Interviewer: The target is an Hpt domain-containing protein from a Chloroflexota bacterium.

Target sequence: MSFTESTGTDQVMDVETALERLGSEKLLRKVAGVFRANAVKHTSDIEQAIATDDGKMLEMAAHTLGSSMAYLSADSASKAAMKLEHMGRDGVTKGRQAAYEALMVEIDRLAEALRPLL

Starting binder: MPRRRLSRAERRAIRERRGGPDGPLYSLQREILQRYLSALDESPDIYDDELRDIRSRIRRMLADPDATFDDYDALLRYVFRELARIRRRR

Modelled complex:
Amino acid sequence: MSFTESTGTDQVMDVETALERLGSEKLLRKVAGVFRANAVKHTSDIEQAIATDDGKMLEMAAHTLGSSMAYLSADSASKAAMKLEHMGRDGVTKGRQAAYEALMVEIDRLAEALRPLL
Amino acid sequence: MPRRRLSRAERRAIRERRGGPDGPLYSLQREILQRYLSALDESPDIYDDELRDIRSRIRRMLADPDATFDDYDALLRYVFRELARIRRRR
Repeated sequence: MSFTESTGTDQVMDVETALERLGSEKLLRKVAGVFRANAVKHTSDIEQAIATDDGKMLEMAAHTLGSSMAYLSADSASKAAMKLEHMGRDGVTKGRQAAYEALMVEIDRLAEALRPLL
Repeated sequence: MPRRRLSRAERRAIRERRGGPDGPLYSLQREILQRYLSALDESPDIYDDELRDIRSRIRRMLADPDATFDDYDALLRYVFRELARIRRRR
């Protein structure tokens, strides 16, 4: 199986860098699978943390989700999660909902880019 | 650099929340680090001081029974950044 480099998916995920970092397609697929399996839980935790003004929960859920996306070299998605992580850590409440909505857009894009990997 | 040690209860709570030593992402963090260690052991450049230091850090982390998700995450990000920097310099 080979990954096709494409202009459209480069914005979402740098597949060549991810392969270089992870060392094999098999490990890349494992990380992608973990991201997909856990994304629903972590984004739900983020949404709940915002609704209950729980900065620690926001920081922790955003950090864990962001790590899996960083290993996939999904820089835009990882940065969106990091923004929420920092808001939770620093106690910034303004803009949390907008940042969460931006993260959800990035996650949807990443999930689509990962679909060929299964 | 000194690190505040977590209590046994704190370590368990973190593991349960993130999957712990048997959790899926935690397991993959270890697998990625093991692959780096193997690649560094086989590299003709292993006598480079920077690469030896990275290898040593990976070995110590993988041997640490108290290592957490956050410890592995920080090391992985450091390794990604440092190896990219070293490769670009060459």

Designer: Every structure here is a computed model, and every outcome a prediction rather than a measurement.

Interviewer: The first trial is D70Q+D73Q. Both binder aspartates hydrogen-bond to target H63, and D73 also to S67 and Y71. Does this make the binder stickier?

Designer: No, far less sticky in the prediction, with no reliable docking. Glutamine is longer and uncharged, which may upset that network. The starting design remains the incumbent.

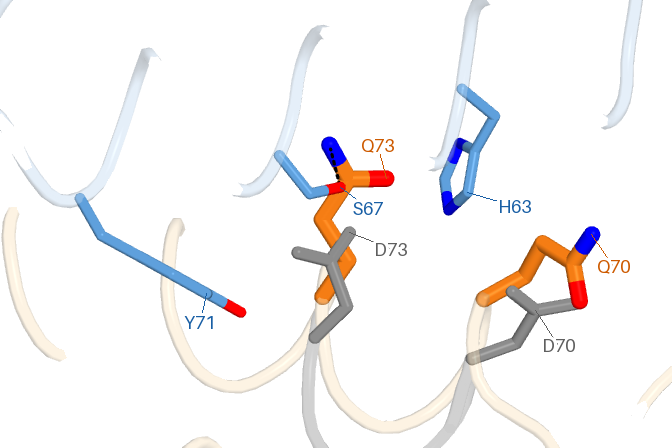
D70Q+D73Q by target H63, S67 and Y71, with old side chains gray, new ones orange and target residues blue. Throughout, dashed lines are the polar contacts of just the one model drawn; a bond that most other predictions lack is treated as absent in the text.

Interviewer: Next, R35Q+L76F. Binder R35 hydrogen-bonds to target G23's backbone, and binder L76 rests against target Y71. Is this a stronger binder?

Designer: No, it is predicted to be much weaker, and its placement is uncertain. Glutamine may fall short of the backbone, or phenylalanine may crowd Y71.

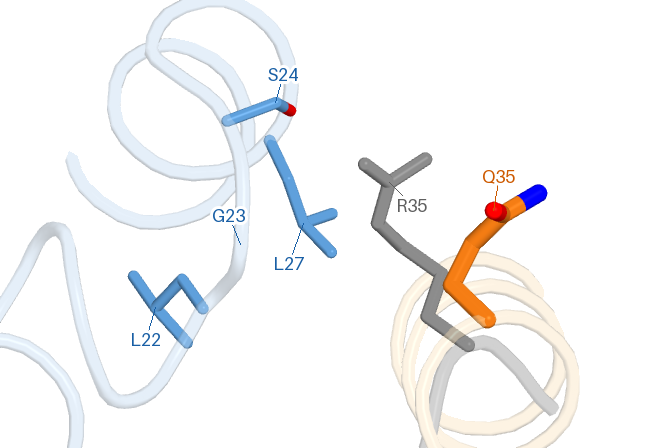
R35Q, overlaid on the earlier pose, near target L22, G23, S24 and L27.

Interviewer: In R17Q+I32V+R77Y, the old residues touch target M60, touch L22 and L27, and graze G66, S67 and A70, respectively. Is the combination beneficial?

Designer: No, it is modelled as highly detrimental. Binder Q17 keeps M60 and Y77 meets target A70 and Y71, but V32 only brushes target R21 and L22. Valine may be too small for that hydrophobic patch.

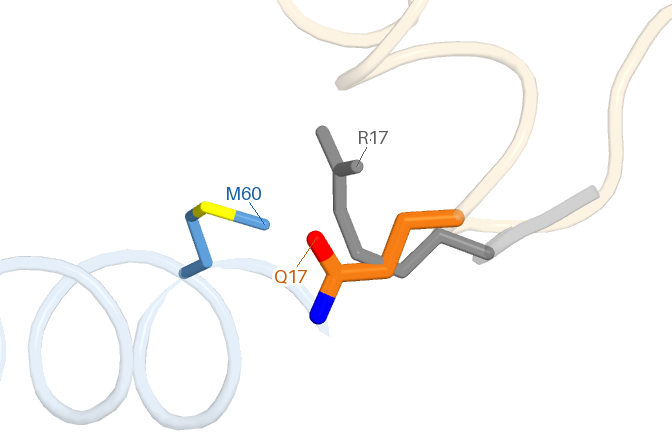
R17Q beside target M60.

Interviewer: Take P24Y+I32L+Y36D. Binder P24 touches target V34, I32 sits on the two leucines, and Y36 hydrogen-bonds to target R21's backbone. How well does it bind?

Designer: Probably far less well, and no convincing complex emerges. Three contacts change together, so the cause is unclear, though aspartate can hardly match tyrosine's reach.

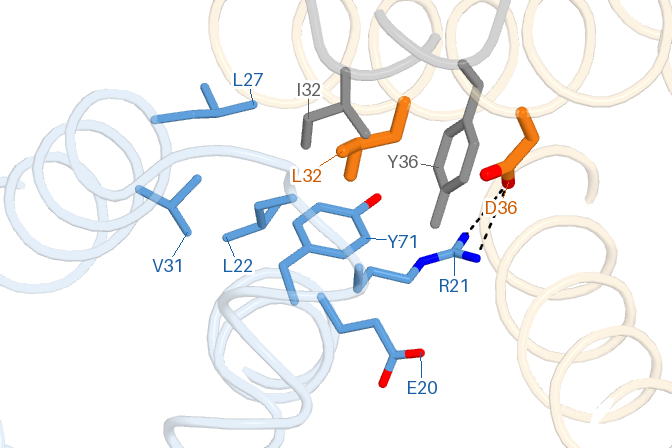
I32L+Y36D near target E20, R21, L22, L27, V31 and Y71.

Interviewer: I32L+D73H alters that leucine contact and the bonds to target H63, S67 and Y71. Does it weaken binding?

Designer: Yes, greatly, by prediction, leaving no trustworthy pose. A histidine ring probably cannot satisfy three partners as a compact carboxylate does, but I32L may contribute.

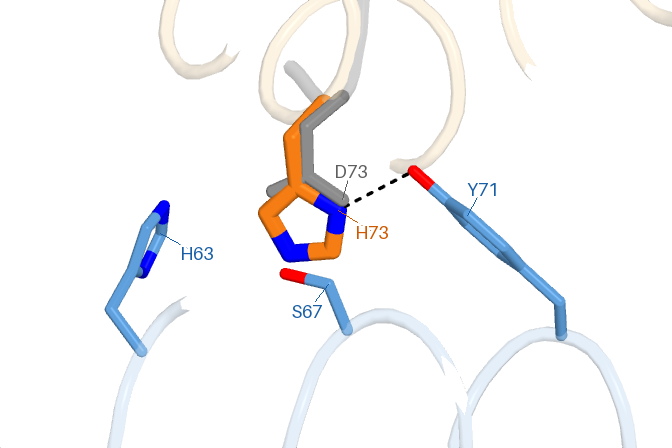
D73H beside target H63, S67 and Y71.

Interviewer: Consider L28W+R87F. Binder L28 lies against target K30, V31 and V34, while binder R87 forms a salt bridge with target E20. Which way does binding move?

Designer: Sharply downward in the model, which cannot settle on a pose. Tryptophan may be too bulky there, and phenylalanine cannot pair with a charge.

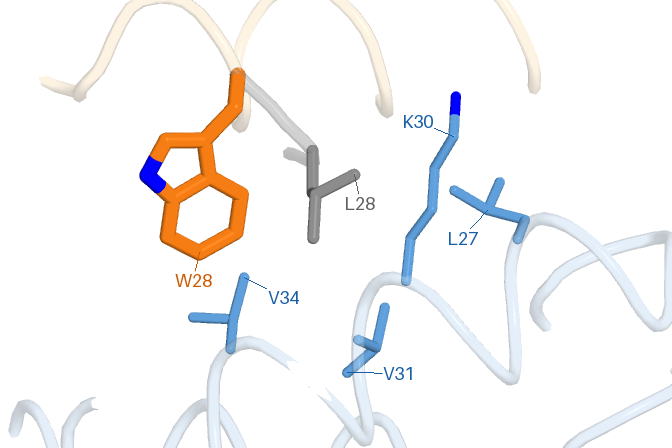
L28W, overlaid on the earlier pose, near target L27, K30, V31 and V34.

Interviewer: Now L6Y+R17Y+P21G. Binder R17, in the first helix, touches target M60; the two loop residues make no lasting contact. Is the binder stickier?

Designer: Yes, predicted stickier, and this becomes the incumbent. Binder Y17 hydrogen-bonds to target H42 and D45 and nestles against M57, M60 and A61. Binder Y6 bonds to target E59, E10 pairs with target K56, and G21 stays free. A ring with a polar tip seems suited to Y17's mixed surroundings, though the swaps share the credit.

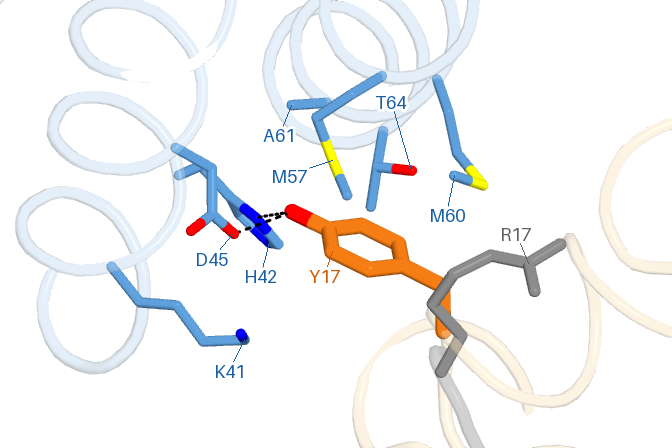
R17Y among target K41, H42, D45, M57, M60, A61 and T64.

Interviewer: With A13Q+I14R, binder A13 grazes target M60 beforehand and I14 leans on it. Is this stronger than the incumbent?

Designer: Yes, stronger in the prediction, so both carry forward. Binder R14 keeps M60 and adds a salt bridge to target E59, Q13 still only grazes M60, and binder R18 gains a bond to target H63. Arginine plausibly offers both a greasy stem and a complementary charge.

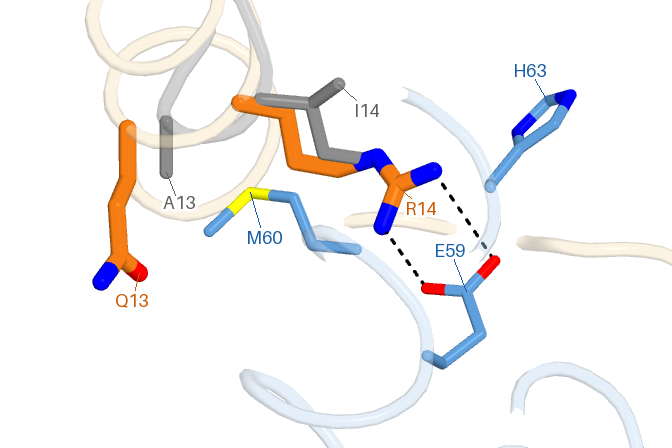
A13Q+I14R near target E59, M60 and H63.

Interviewer: R14I+Y17R restores two original residues, replacing those at target E59 and M60 and around H42 and D45. Is that beneficial?

Designer: No, it is computed to be very detrimental, with no dependable docking. Losing both salt bridge and ring probably matters, although the starting design docks without them.

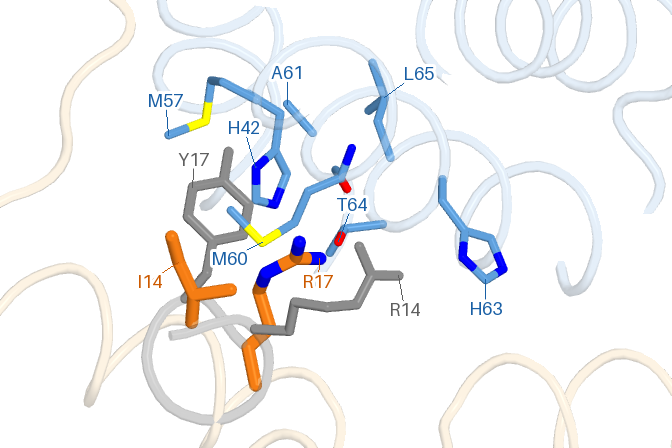
R14I+Y17R, overlaid on the earlier pose, near target H42, M57, M60, A61, H63, T64 and L65.

Interviewer: Then E10F+E31D+L76I. The binder's glutamates pair with target K56 and K30, E31 also touches target L27, and L76 touches Y71. How well does this bind?

Designer: Probably much less well. Binder F10 touches K56 without pairing charges, D31 keeps its bridge but loses L27, and I76 retains Y71. Binder R14's bridge and R18's bond to H63 also vanish, suggesting the first helix loosens.

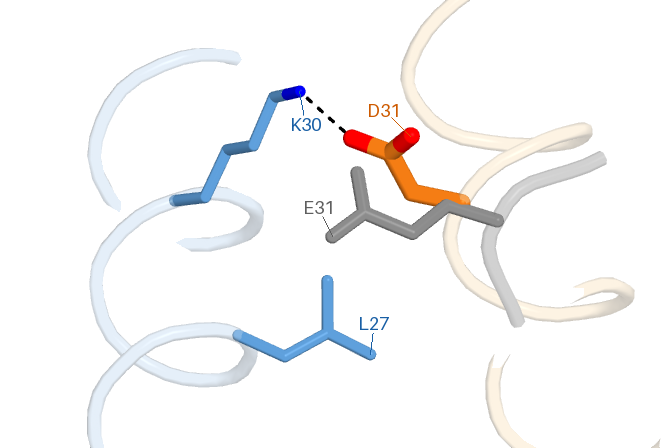
E31D beside target L27 and K30.

Interviewer: D22N+A39R changes a binder loop position and one in the second helix, neither in steady contact. Is binding weaker?

Designer: No, it is predicted stronger, giving a new incumbent. Binder N22 stays free and R39 just brushes target E20 and R21. Binder Y17 trades target M57 for K41, and L25 adds target S67. Extra positive charge near E20 might help, but the contacts explain little.

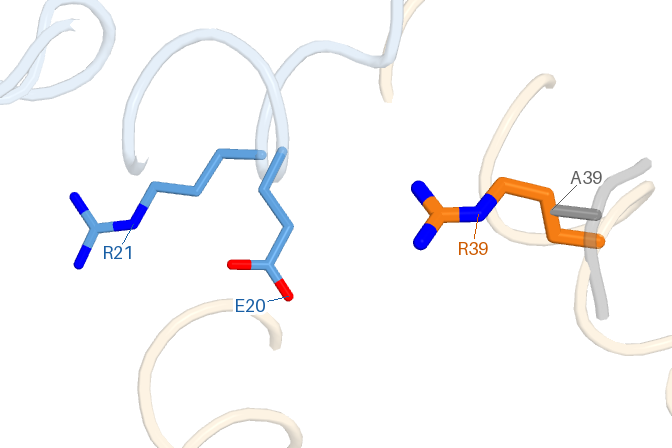
A39R near target E20 and R21.

Interviewer: In R18Y+L76I, binder R18 starts out bonded to target H63 and T64, and L76 against Y71. Where does this push binding?

Designer: Downward, by prediction. Binder I76 keeps Y71, but Y18 only rests on H63, and binder D73 loses its H63 bond too. Ring contact seems a poor substitute for arginine's hydrogen bonds.

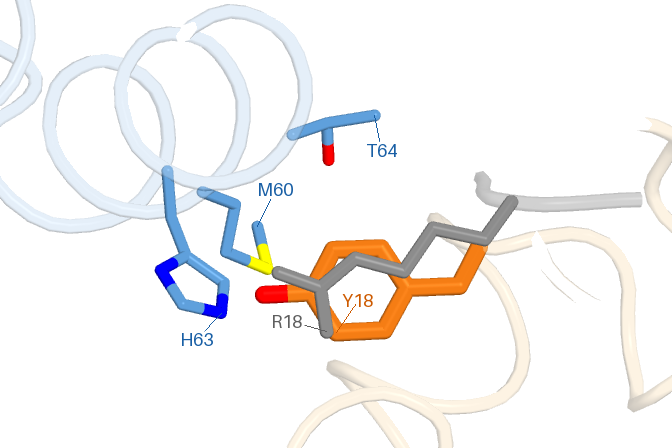
R18Y near target M60, H63 and T64.

Interviewer: M1V+S7P alters two residues near the binder's N-terminus, neither holding the target. Is it stickier?

Designer: No, less sticky in the model. Neither new residue makes steady contact, yet binder Y17, P24 and L25 lose target K41, V34 and S67, respectively. Nothing local explains that.

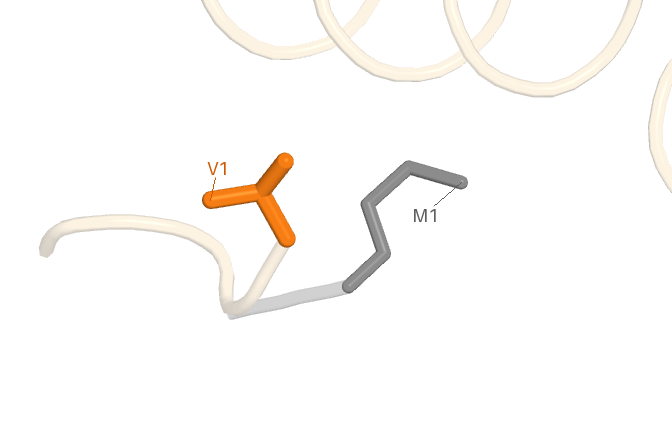
M1V, with no target residue close enough to draw.

Interviewer: R18S+L83M replaces the arginine bonded to target H63 and T64, plus a leucine without steady contact. Is it stronger?

Designer: No, predicted weaker. Neither replacement engages the target, and serine is probably too short to span the gap.

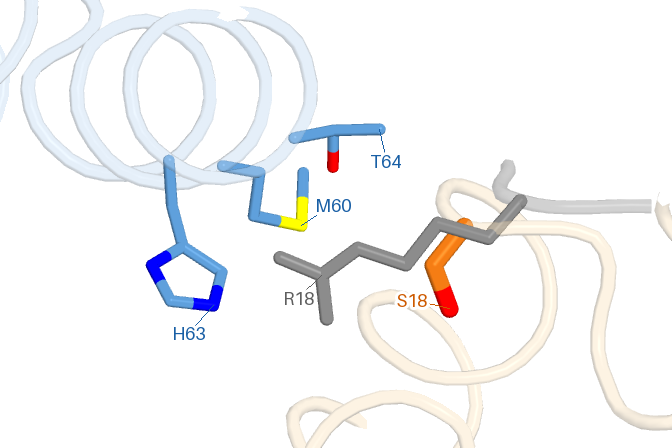
R18S near target M60, H63 and T64.

Interviewer: R18S+R35S changes that arginine and the one bonded to the backbone of target L22 and G23. Is this beneficial?

Designer: No, detrimental as modelled. Binder S18 is again out of reach, and S35 merely skims target L22, G23 and L27. Binder R39 gains a bond to target E20's backbone, apparently too little compensation.

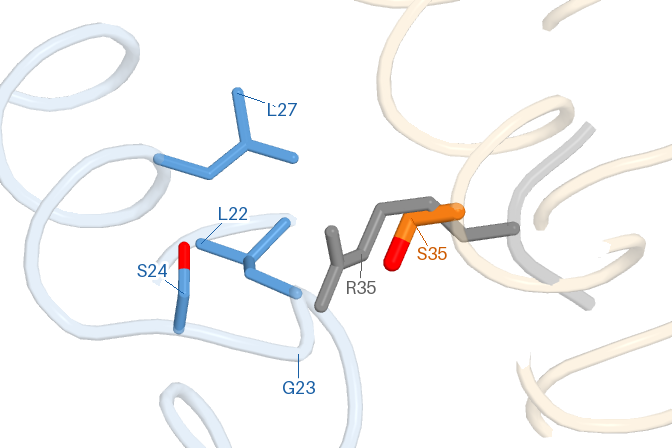
R35S near target L22, G23, S24 and L27.

Interviewer: For L28I+I32K, binder L28 covers target K30 and V31, and I32 covers L22 and L27. How well does the variant bind?

Designer: Probably far less well, and its position is unresolved. Burying lysine's charge against leucines is likely costly, and different branching at 28 may also hurt.

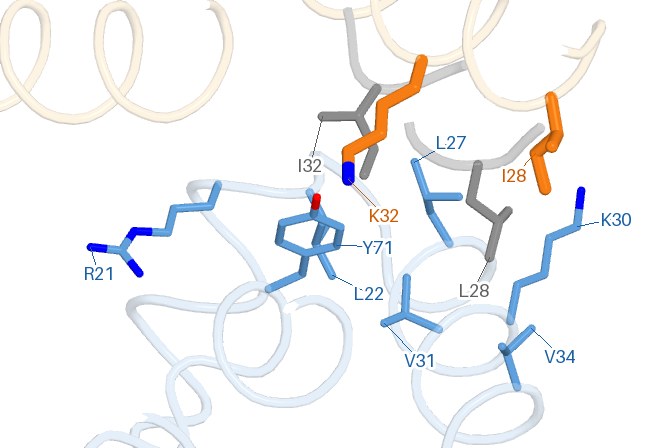
L28I+I32K, overlaid on the earlier pose, near target R21, L22, L27, K30, V31, V34 and Y71.

Interviewer: Take Q13K+Y17R+F69L. Binder Q13 now touches target M60, Y17 fills the site around H42 and D45, and F69 touches T64 and S67. Is binding weaker?

Designer: Yes, much weaker by prediction, without a credible pose. Both trials removing Y17 fare this way, which suggests its importance without isolating it.

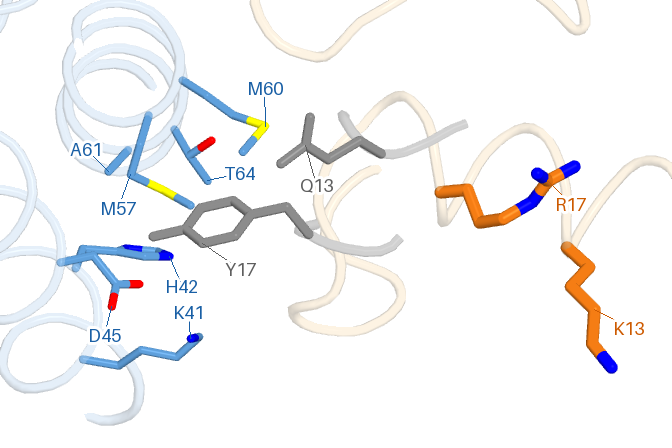
Q13K+Y17R, overlaid on the earlier pose, near target K41, H42, D45, M57, M60, A61 and T64.

Interviewer: In L25K+I32L, binder L25 initially touches target V34, S67, S68 and Y71, and I32 the leucine pair. Which way does binding go?

Designer: Steeply downward in the prediction. Binder K25 holds no steady contact, while L32 gives up target L22 and touches L27 and Y71. Lysine probably avoids the snug site that leucine fills.

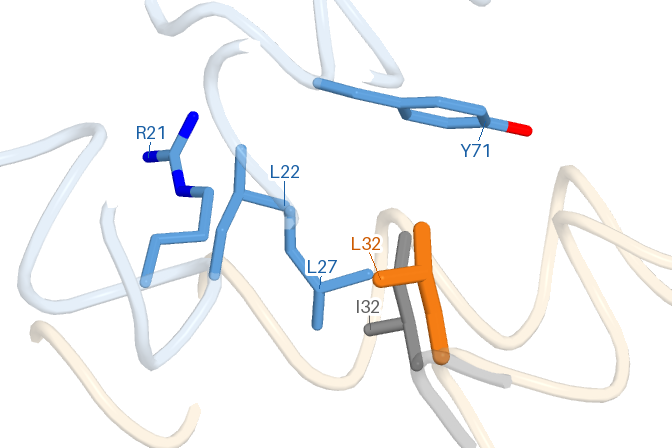
I32L near target R21, L22, L27 and Y71.

Interviewer: Which design is best overall?

Designer: The one carrying L6Y+A13Q+I14R+R17Y+P21G+D22N+A39R, predicted to bind far better than the start, with a confidently modelled interface.

Final binder: MPRRRYSRAERRQRREYRGGGNGPLYSLQREILQRYLSRLDESPDIYDDELRDIRSRIRRMLADPDATFDDYDALLRYVFRELARIRRRR

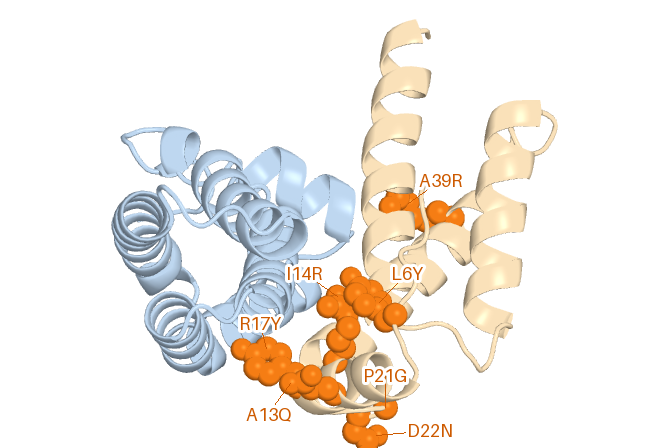
The final complex, with target pale blue, binder pale orange and changed side chains as orange spheres.

Interviewer: What does this target want from a binder?

Designer: The predictions favor a hydrophobic center: binder L25, L28 and I32 against target L22, L27, V31 and V34, with binder L25, L76 and F80 around target Y71. They favor binder aspartates at 70 and 73 for target H63, tyrosine at 17 between target H42, D45 and M60, and long hydrogen-bond donors at 18, 35 and 36. At the edges, binder E10, R14, E31 and R87 complement target K56, E59, K30 and E20.

They disfavor charge or extra bulk in the center, shortened arginines and replaced aspartates. Every variant altering binder I32 fares much worse, even with leucine or valine. Since swaps always come in groups, each single-position preference remains an inference.